Biochemist: A valine juts from a histidine- and proline-containing loop of our target, D,D-heptose 1,7-bisphosphate phosphatase from Burkholderiales, and a 64-residue minibinder is modelled around it.

The target sequence is MKRKALFLDRDGVINVDYGYVHRQQDCVFVDGIFDLVRLANATGHQVVVVTNQAGIGRGYFSESQFVAFMDWMRRRFEERGARIDRVYFCPHHPVAGMGRYRQACACRKPQPGMLNDARRDLDLDMSASILVGDKRSDLDAGARAGVGRRFLLAGDRPGHAEAESDVDVVARLSDIGSALEAIGIAAARV

The starting binder is VDIELSEEDFEEIDEILREVFGNPKLKPSKEHREEAAEQLLKAETIEDRDRLLREFFRDDFGNR

The two are predicted to dock like this:
């Protein structure tokens, strides 16, 4: 039986998007993220972070600084009984990247490459999986990779959610928990 | 520019322009975005990038 995932964008979903967040002193966690990840763990989801990090290619911070920051972040989740299972990132930009980071890659969202890598690495059922993002590019990457449910974390901002019938729009991360629990309840009735 | 750029790619270009011209409210047009992409491809360093953008967009975005 293939595994299922909760795919999370980082900036705007896990941490507040202050731009180029890569140091622990700059990280503010989005309300409800620890509870959501804990619930995903408890309901059998792999928790997979997929993030565009063009700040690396633009020279604002290094890949090693990003990795160290994500290691710090994962420990914060562990301290709260929650687990992030994998982290995928794209450091590229097709015109603004410097040196080797200047490329039109398959991994930078809305391209699905990071999601496809996760599918292969973890043997995931994408149609049974969930994605949470705060931008159109997140939703498009999820759709291209075949992710079955895609949530737009809109906060108080009105959007075009009703024009996109295959996307669920939510104001808060806590609104996503029932989707995770419904799957767990159904599996328990074998 | 022969590279097909996504809206998110252009949003990064917008942010570069806002930084270079010191104007966080700058809203580049579609034409400005495409012109900026062409200038960015010529740059080998961040210093080249900033110089090229300031020179090319002097009359458009203000030179300070």
């Amino acid at each position: 039986m293939k595994r299922k995932a909760l795919f999370l964008d980082r900036d705007g979903v896990i941490n507040v998007d202050y731009g180029y967040v890569h140091r622990q002193q700059d990280c503010v966690f989005v309300d409800g993220i620890f509870d959501l990840v804990r619930l995903a763990n408890a309901t059998g989801h792999q928790v997979v972070v997929v993030t565009n990090q063009a700040g690396i290619g633009r020279g604002y911070f290094s890949e090693s600084q990003f990795v160290a920051f994500m290691d710090w972040m994962r420990r914060r989740f562990e301290e709260r009984g929650a687990r992030i299972d994998r982290v995928y990132f794209c450091p590229h930009h097709p015109v603004a990247g410097m040196g080797r980071y200047r490329q039109a890659c398959a991994c930078r969202k809305p391209q699905p490459g990071m999601l496809n890598d996760a599918r292969r690495d973890l043997d995931l059922d994408m149609s049974a999986s969930i994605l949470v993002g705060d931008k159109r590019s997140d939703l498009d990457a999820g759709a291209r990779a075949g992710v079955g449910r895609r949530f737009l974390l809109a906060g108080d901002r009105p959007g075009h959610a009703e024009a996109e019938s295959d996307v669920d729009v939510v104001a808060r991360l806590s609104d996503i928990g029932s989707a995770l629990e419904a799957i767990g309840i159904a599996a328990a009735r074998v | 520019v022969d590279i097909e750029l996504s809206e998110e790619d252009f949003e990064e270009i917008d942010e570069i322009l806002r930084e270079v011209f010191g104007n966080p409210k700058l809203k580049p047009s579609k034409e400005h975005r495409e012109e900026a992409a062409e200038q960015l491809l010529k740059a080998e360093t961040i210093e080249d990038r900033d110089r090229l953008l300031r020179e090319f967009f002097r009359d458009d975005f203000g030179n300070r």

Structural biologist: That is the target's Val95, which the binder's first two helices surround, while its third lies near the target's Arg58. Every structure and binding outcome here is computed, not measured. We compare each mutant with the incumbent, the best design so far.

Biochemist: Take I3V. The binder's Ile3, in its opening loop, only grazes the target's Pro94, Val95 and Ala104. What does this do to predicted affinity?

Structural biologist: Nothing meaningful. Val3 rests against Pro94, and the binder's Arg49 picks up a hydrogen bond to the target's Tyr60. A methyl group at the fringe probably matters little. We keep the starting design.

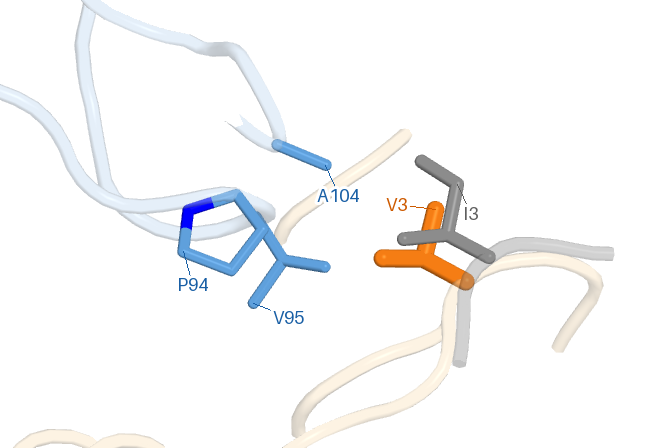
I3V beside the target's Pro94, Val95 and Ala104, with the old side chain gray, the new one orange and target residues blue. Throughout, dashed lines are the polar contacts of just the one model drawn; a bond that most other predictions lack is treated as absent in the text.

Biochemist: Suppose we introduce L5V+A37V. The binder's Leu5, in the same loop, lies against the target's Pro94 and Val95, and its Ala37, in helix 2, meets Val95. What happens to binding?

Structural biologist: It is predicted to weaken. Val37 still meets Val95, but Val5 hardly reaches it and leaves Pro94. Lost hydrophobic cover is a plausible cause, though valine also suits a helix less well than alanine. We cannot separate the two, and neither stays.

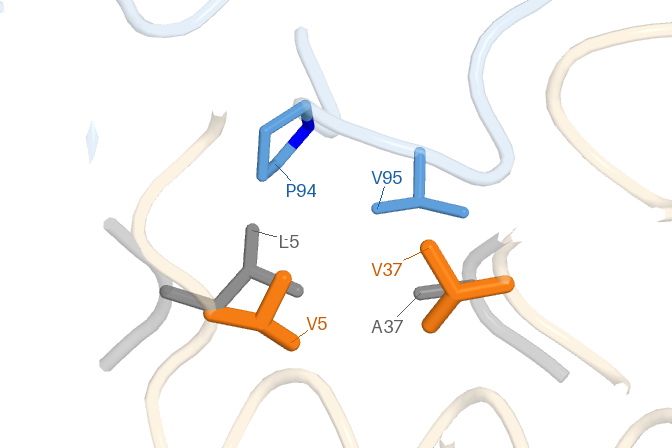
L5V+A37V with the target's Pro94 and Val95.

Biochemist: The binder's Glu15, in helix 1, just brushes the target's Tyr20. Is E15Q an improvement or a regression?

Structural biologist: A predicted improvement. Gln15 settles against Tyr20, the binder's Glu11 gains a salt bridge to the target's Lys135, and its Glu12 contacts the target's Ala54. A neutral amide may lie more comfortably against the ring, or the gain may come from those neighbours. This becomes the incumbent.

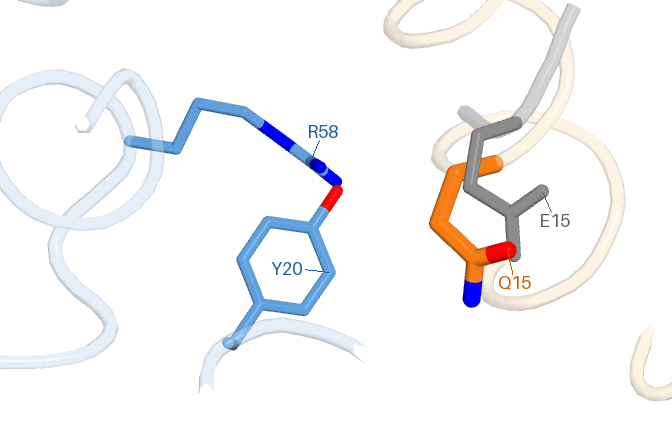
E15Q with the target's Tyr20 and Arg58.

Biochemist: The binder's Asp9, also in helix 1, nestles against the target's His93 and Pro94, with a backbone hydrogen bond to His93 and a salt bridge to Arg108. What does D9N do?

Structural biologist: It sharply lowers predicted affinity. The mutant cannot be placed reliably, so there are no new contacts to read. Asparagine keeps the size but drops the charge, which suggests that pairing with Arg108 anchors the binder. Asp9 stays.

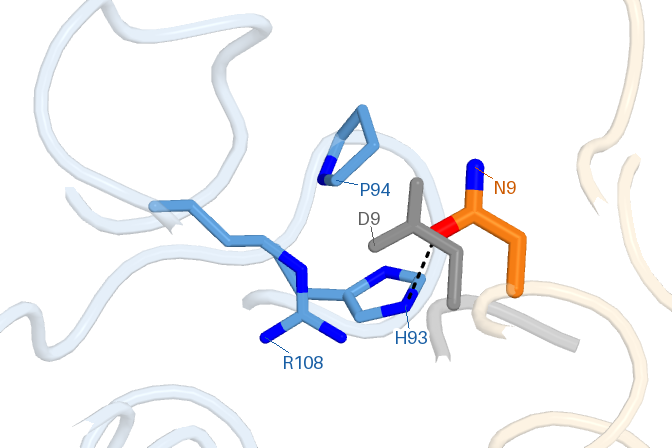
D9N with the target's His93, Pro94 and Arg108.

Biochemist: Suppose we make Q15P, where the binder's glutamine leans on the target's Tyr20. What happens?

Structural biologist: Binding is expected to weaken greatly, and no trustworthy arrangement of the complex emerges. Proline lacks the backbone amide hydrogen that a helix needs, so it probably distorts helix 1, which carries much of the interface. We keep Gln15.

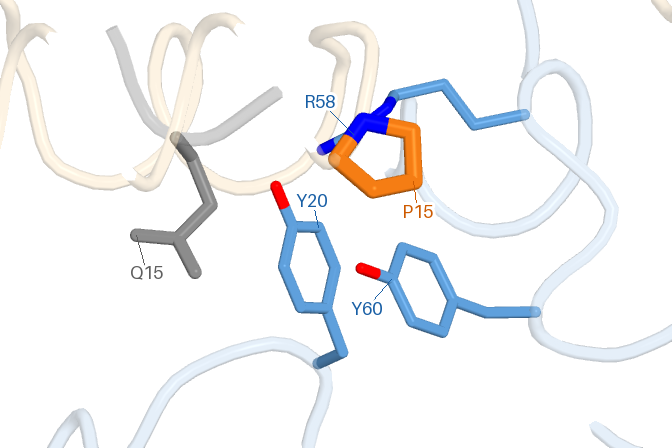
Q15P laid onto the incumbent's pose, with the target's Tyr20, Arg58 and Tyr60.

Biochemist: Return to the binder's Asp9, with its hold on the target's His93, Pro94 and Arg108. Is D9E an improvement or a regression?

Structural biologist: A large predicted regression. Glu9 keeps the packing and the salt bridge but loses the backbone hydrogen bond to His93. The binder's Glu12 gains bonds to His93 and Arg108, yet its Ser6, Glu8 and Glu11 lose contacts with the target's Pro110, Asn52 and Lys135, respectively. The extra methylene seems to shift the helix. Taken with D9N, this implies that both charge and length matter, so Asp9 remains.

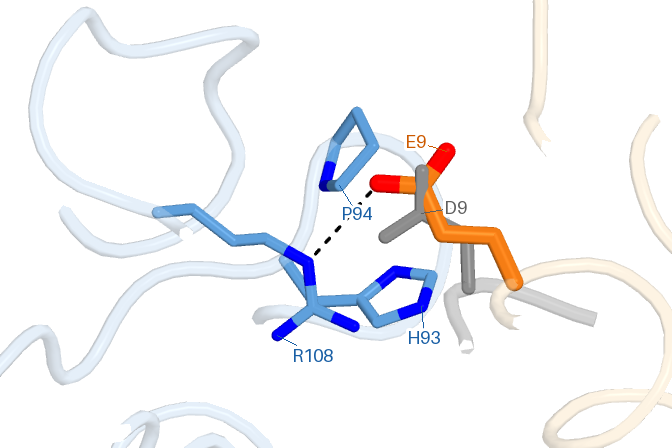
D9E with the target's His93, Pro94 and Arg108.

Biochemist: What does A37K do, given that the binder's alanine touches the target's Val95?

Structural biologist: Predicted affinity holds steady. Lys37 still contacts Val95, perhaps using its hydrocarbon stem while the charge stays in water. The binder's Glu8 loses packing against the target's Ser137, and its Glu11 loses the bridge to Lys135, without evident cost. The incumbent stands.

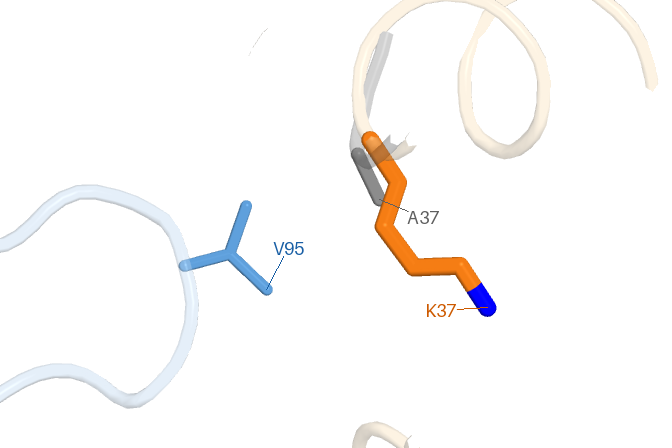
A37K with the target's Val95.

Biochemist: The binder's Leu41, late in helix 2, presses on the target's Val95 and makes a backbone hydrogen bond with Arg102. Suppose we introduce L41R?

Structural biologist: Binding should weaken severely, by the prediction. Arg41 still touches Val95, and the binder's Ile3 now meets the target's Ala104, but the bond with Arg102 disappears. A positive charge probably sits badly beside that arginine. We retain leucine.

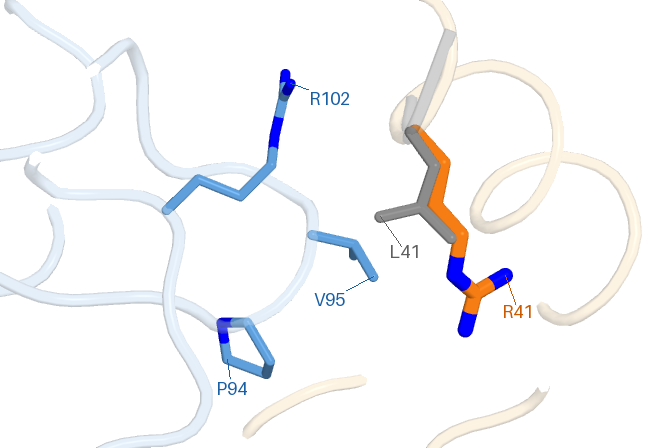
L41R with the target's Pro94, Val95 and Arg102.

Biochemist: In helix 3, the binder's Arg49 lies close to the target's Arg58, which has the same charge. Is R49S an improvement or a regression?

Structural biologist: A large predicted improvement. Ser49 hydrogen-bonds to Arg58, so a likely repulsion gives way to a favorable contact. The binder's Glu8 also gains a backbone hydrogen bond with the target's Arg108 and a salt bridge to Lys135. The gain comes despite the binder's Glu12 and Glu19 losing their bridges to Arg58, and Glu19 its bond to Tyr60. This is the new incumbent.

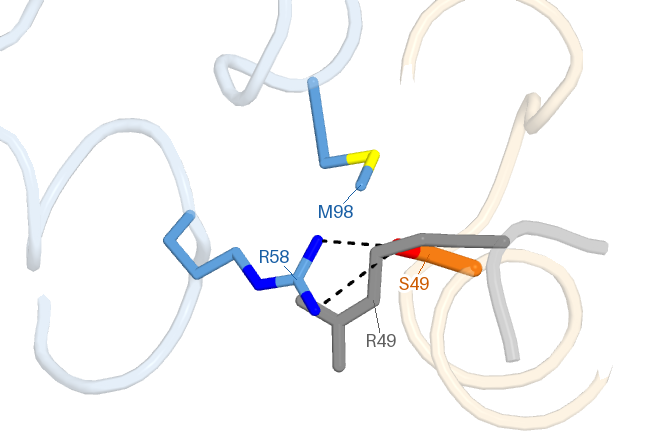
R49S with the target's Arg58 and Met98.

Biochemist: The binder's Val20, in helix 1, scarcely reaches the target's Arg58. What does V20I do?

Structural biologist: Nothing meaningful to the computed affinity. Ile20 makes the same glancing contact, so the added methyl apparently finds little to cover. Valine stays.

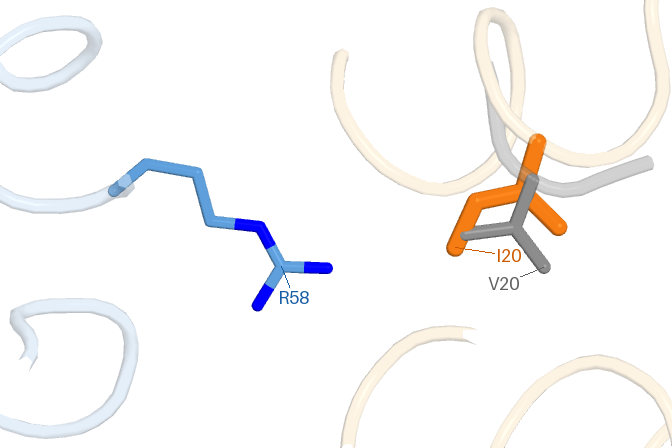
V20I with the target's Arg58.

Biochemist: Suppose we introduce E19V+I46L. The binder's Glu19, in helix 1, now rests on the target's Tyr20, and its Ile46, in helix 3, lies against Arg58 and Tyr60. What happens?

Structural biologist: Binding is predicted to improve. Val19 touches both Tyr20 and Tyr60, while Leu46 keeps the partners that isoleucine had. A nonpolar group may suit the tyrosine rings better than a carboxylate that has lost its salt bridge, but leucine could also fit better. Neither substitution is isolated, and both join the incumbent.

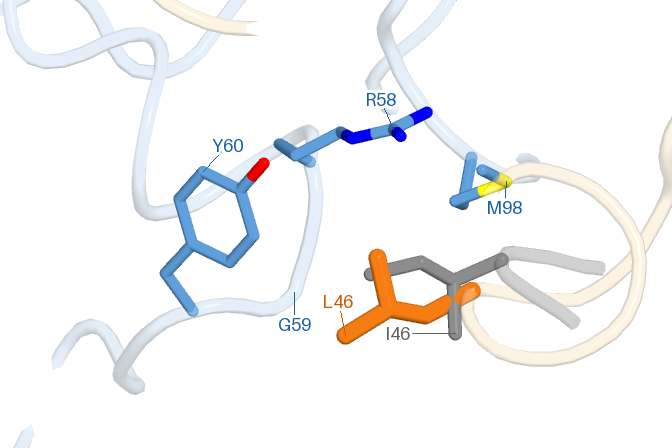
I46L with the target's Arg58, Gly59, Tyr60 and Met98.

Biochemist: Now E8T+I16Y, both in helix 1. The binder's Glu8 hydrogen-bonds to the target's Asn52 and Ser137, bridges to Lys135 and has a backbone bond with Arg108. Its Ile16 lies along the target's Arg58. Improvement or regression?

Structural biologist: A predicted regression. Thr8 touches Pro110 and Ser137 but gives up those polar bonds, and the binder's Glu11 loses Lys135. Tyr16 spreads across the target's Tyr20, Arg58, Tyr60 and Ala96 and hydrogen-bonds to the backbone of Ala54. The lost network may outweigh that broader contact, or the ring may crowd the interface. We take neither.

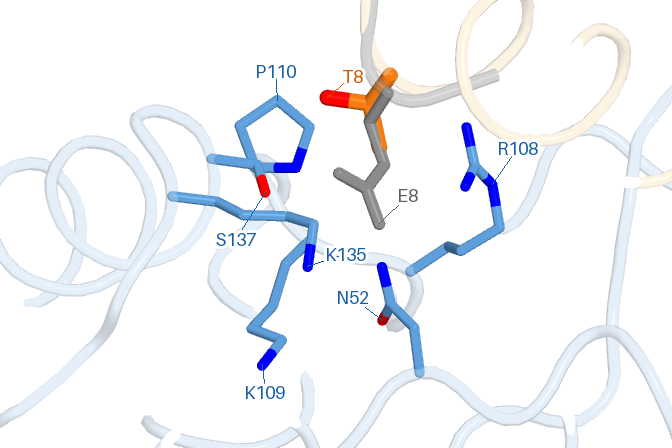
E8T with the target's Asn52, Arg108, Lys109, Pro110, Lys135 and Ser137.

Biochemist: The binder's Leu41 now lies against both Val95 and Arg102 of the target, with its backbone bond to Arg102 intact. What does L41Y do?

Structural biologist: Predicted affinity holds steady. Tyr41 preserves all those contacts. Since a large neutral ring is tolerated, the trouble with arginine here was more likely charge than bulk. The incumbent keeps leucine.

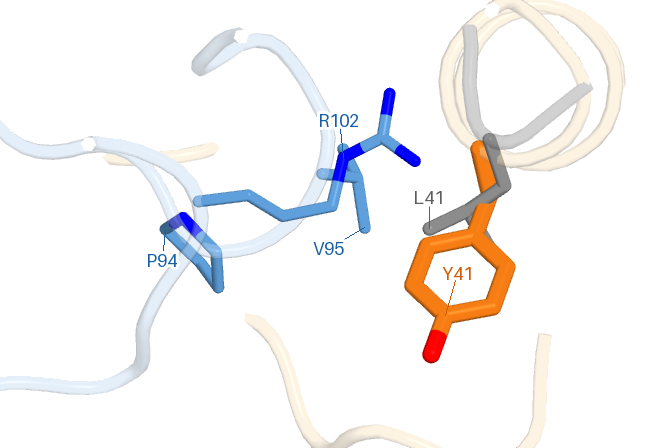
L41Y with the target's Pro94, Val95 and Arg102.

Biochemist: Suppose we make E11D+Q15K. The binder's Glu11 pairs with the target's Lys135, and its Gln15 rests on Tyr20. What happens?

Structural biologist: Little change is predicted. Asp11 keeps the salt bridge, and Lys15 lies against the ring. Both positions look accommodating, although opposing effects could cancel. Neither substitution is carried forward.

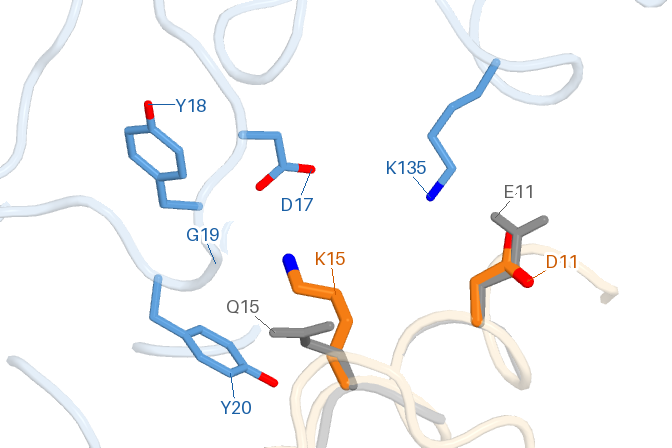
E11D+Q15K with the target's Asp17, Tyr18, Gly19, Tyr20 and Lys135.

Biochemist: Q15E restores the binder's original residue where glutamine meets the target's Tyr20. Improvement or regression?

Structural biologist: Neither; it is predicted to perform on par. Glu15 now lies against Tyr20 too, though the binder's Asp9 loses its packing against the target's His93. Glutamine's earlier advantage therefore seems to depend on the surrounding design, and the contacts do not say why. Gln15 stays.

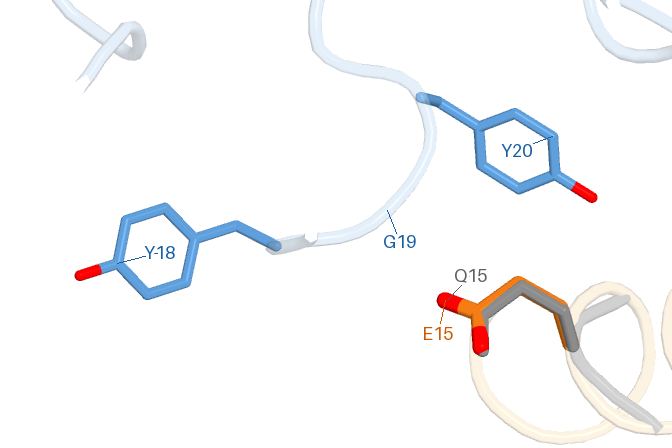
Q15E with the target's Tyr18, Gly19 and Tyr20.

Biochemist: What does E8L do by itself, where the binder's glutamate engages the target's Asn52, Arg108, Lys135 and Ser137?

Structural biologist: It lowers predicted affinity. Leu8 merely rests against Arg108, with the polar bonds gone. The binder's Glu11 also loses Lys135, and its Asp9 no longer packs against His93. Leucine can neither accept hydrogen bonds nor pair with a positive charge, and threonine is short and neutral, so both mutants suggest this spot suits a long acidic side chain. Glu8 remains.

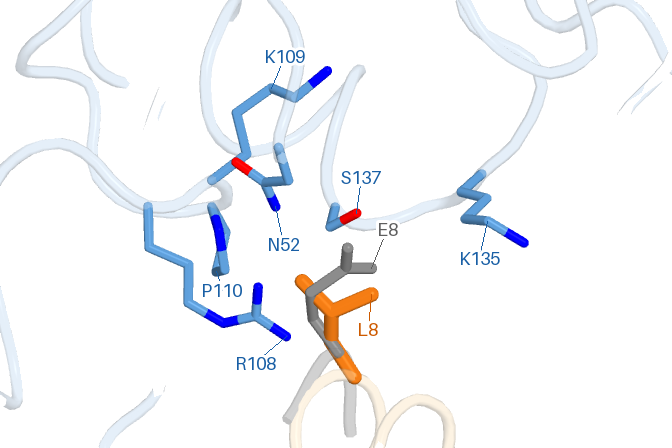
E8L with the target's Asn52, Arg108, Lys109, Pro110, Lys135 and Ser137.

Biochemist: Which design is best overall?

Structural biologist: The one carrying E15Q+E19V+I46L+R49S. It is predicted to bind far better than the start, with a confidently modelled interface.

Its sequence is VDIELSEEDFEEIDQILRVVFGNPKLKPSKEHREEAAEQLLKAETLEDSDRLLREFFRDDFGNR

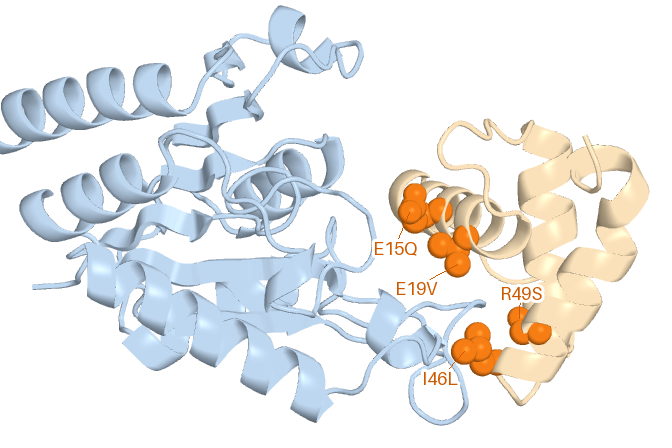
The final complex, with the target pale blue, the binder pale orange and side chains that differ from the start as orange spheres.

Biochemist: So what does this target want from a binder?

Structural biologist: The predictions favor acidic residues on helix 1: aspartate specifically at binder position 9, facing the target's His93 and Arg108, and glutamate at 8, reaching Asn52, Lys135 and Ser137. Around the target's Val95 they favor hydrophobic cover from the binder's Leu5, Leu40 and either leucine or tyrosine at 41, with backbone bonds from that end of helix 2 to Arg102. Beside the target's Arg58 they favor a small polar residue at binder position 49, with the neighbouring Asp50 supplying a salt bridge. The binder's Val19 and Leu46, favored as a pair, cover the target's Tyr20, Tyr60 and Arg58.

Binder positions 3, 20 and 37 look more forgiving, as does 15 apart from proline. The predictions argue against breaking helix 1, changing the length or charge of Asp9, stripping the carboxylate from position 8, or placing arginine at 41 or 49, next to the target's own arginines.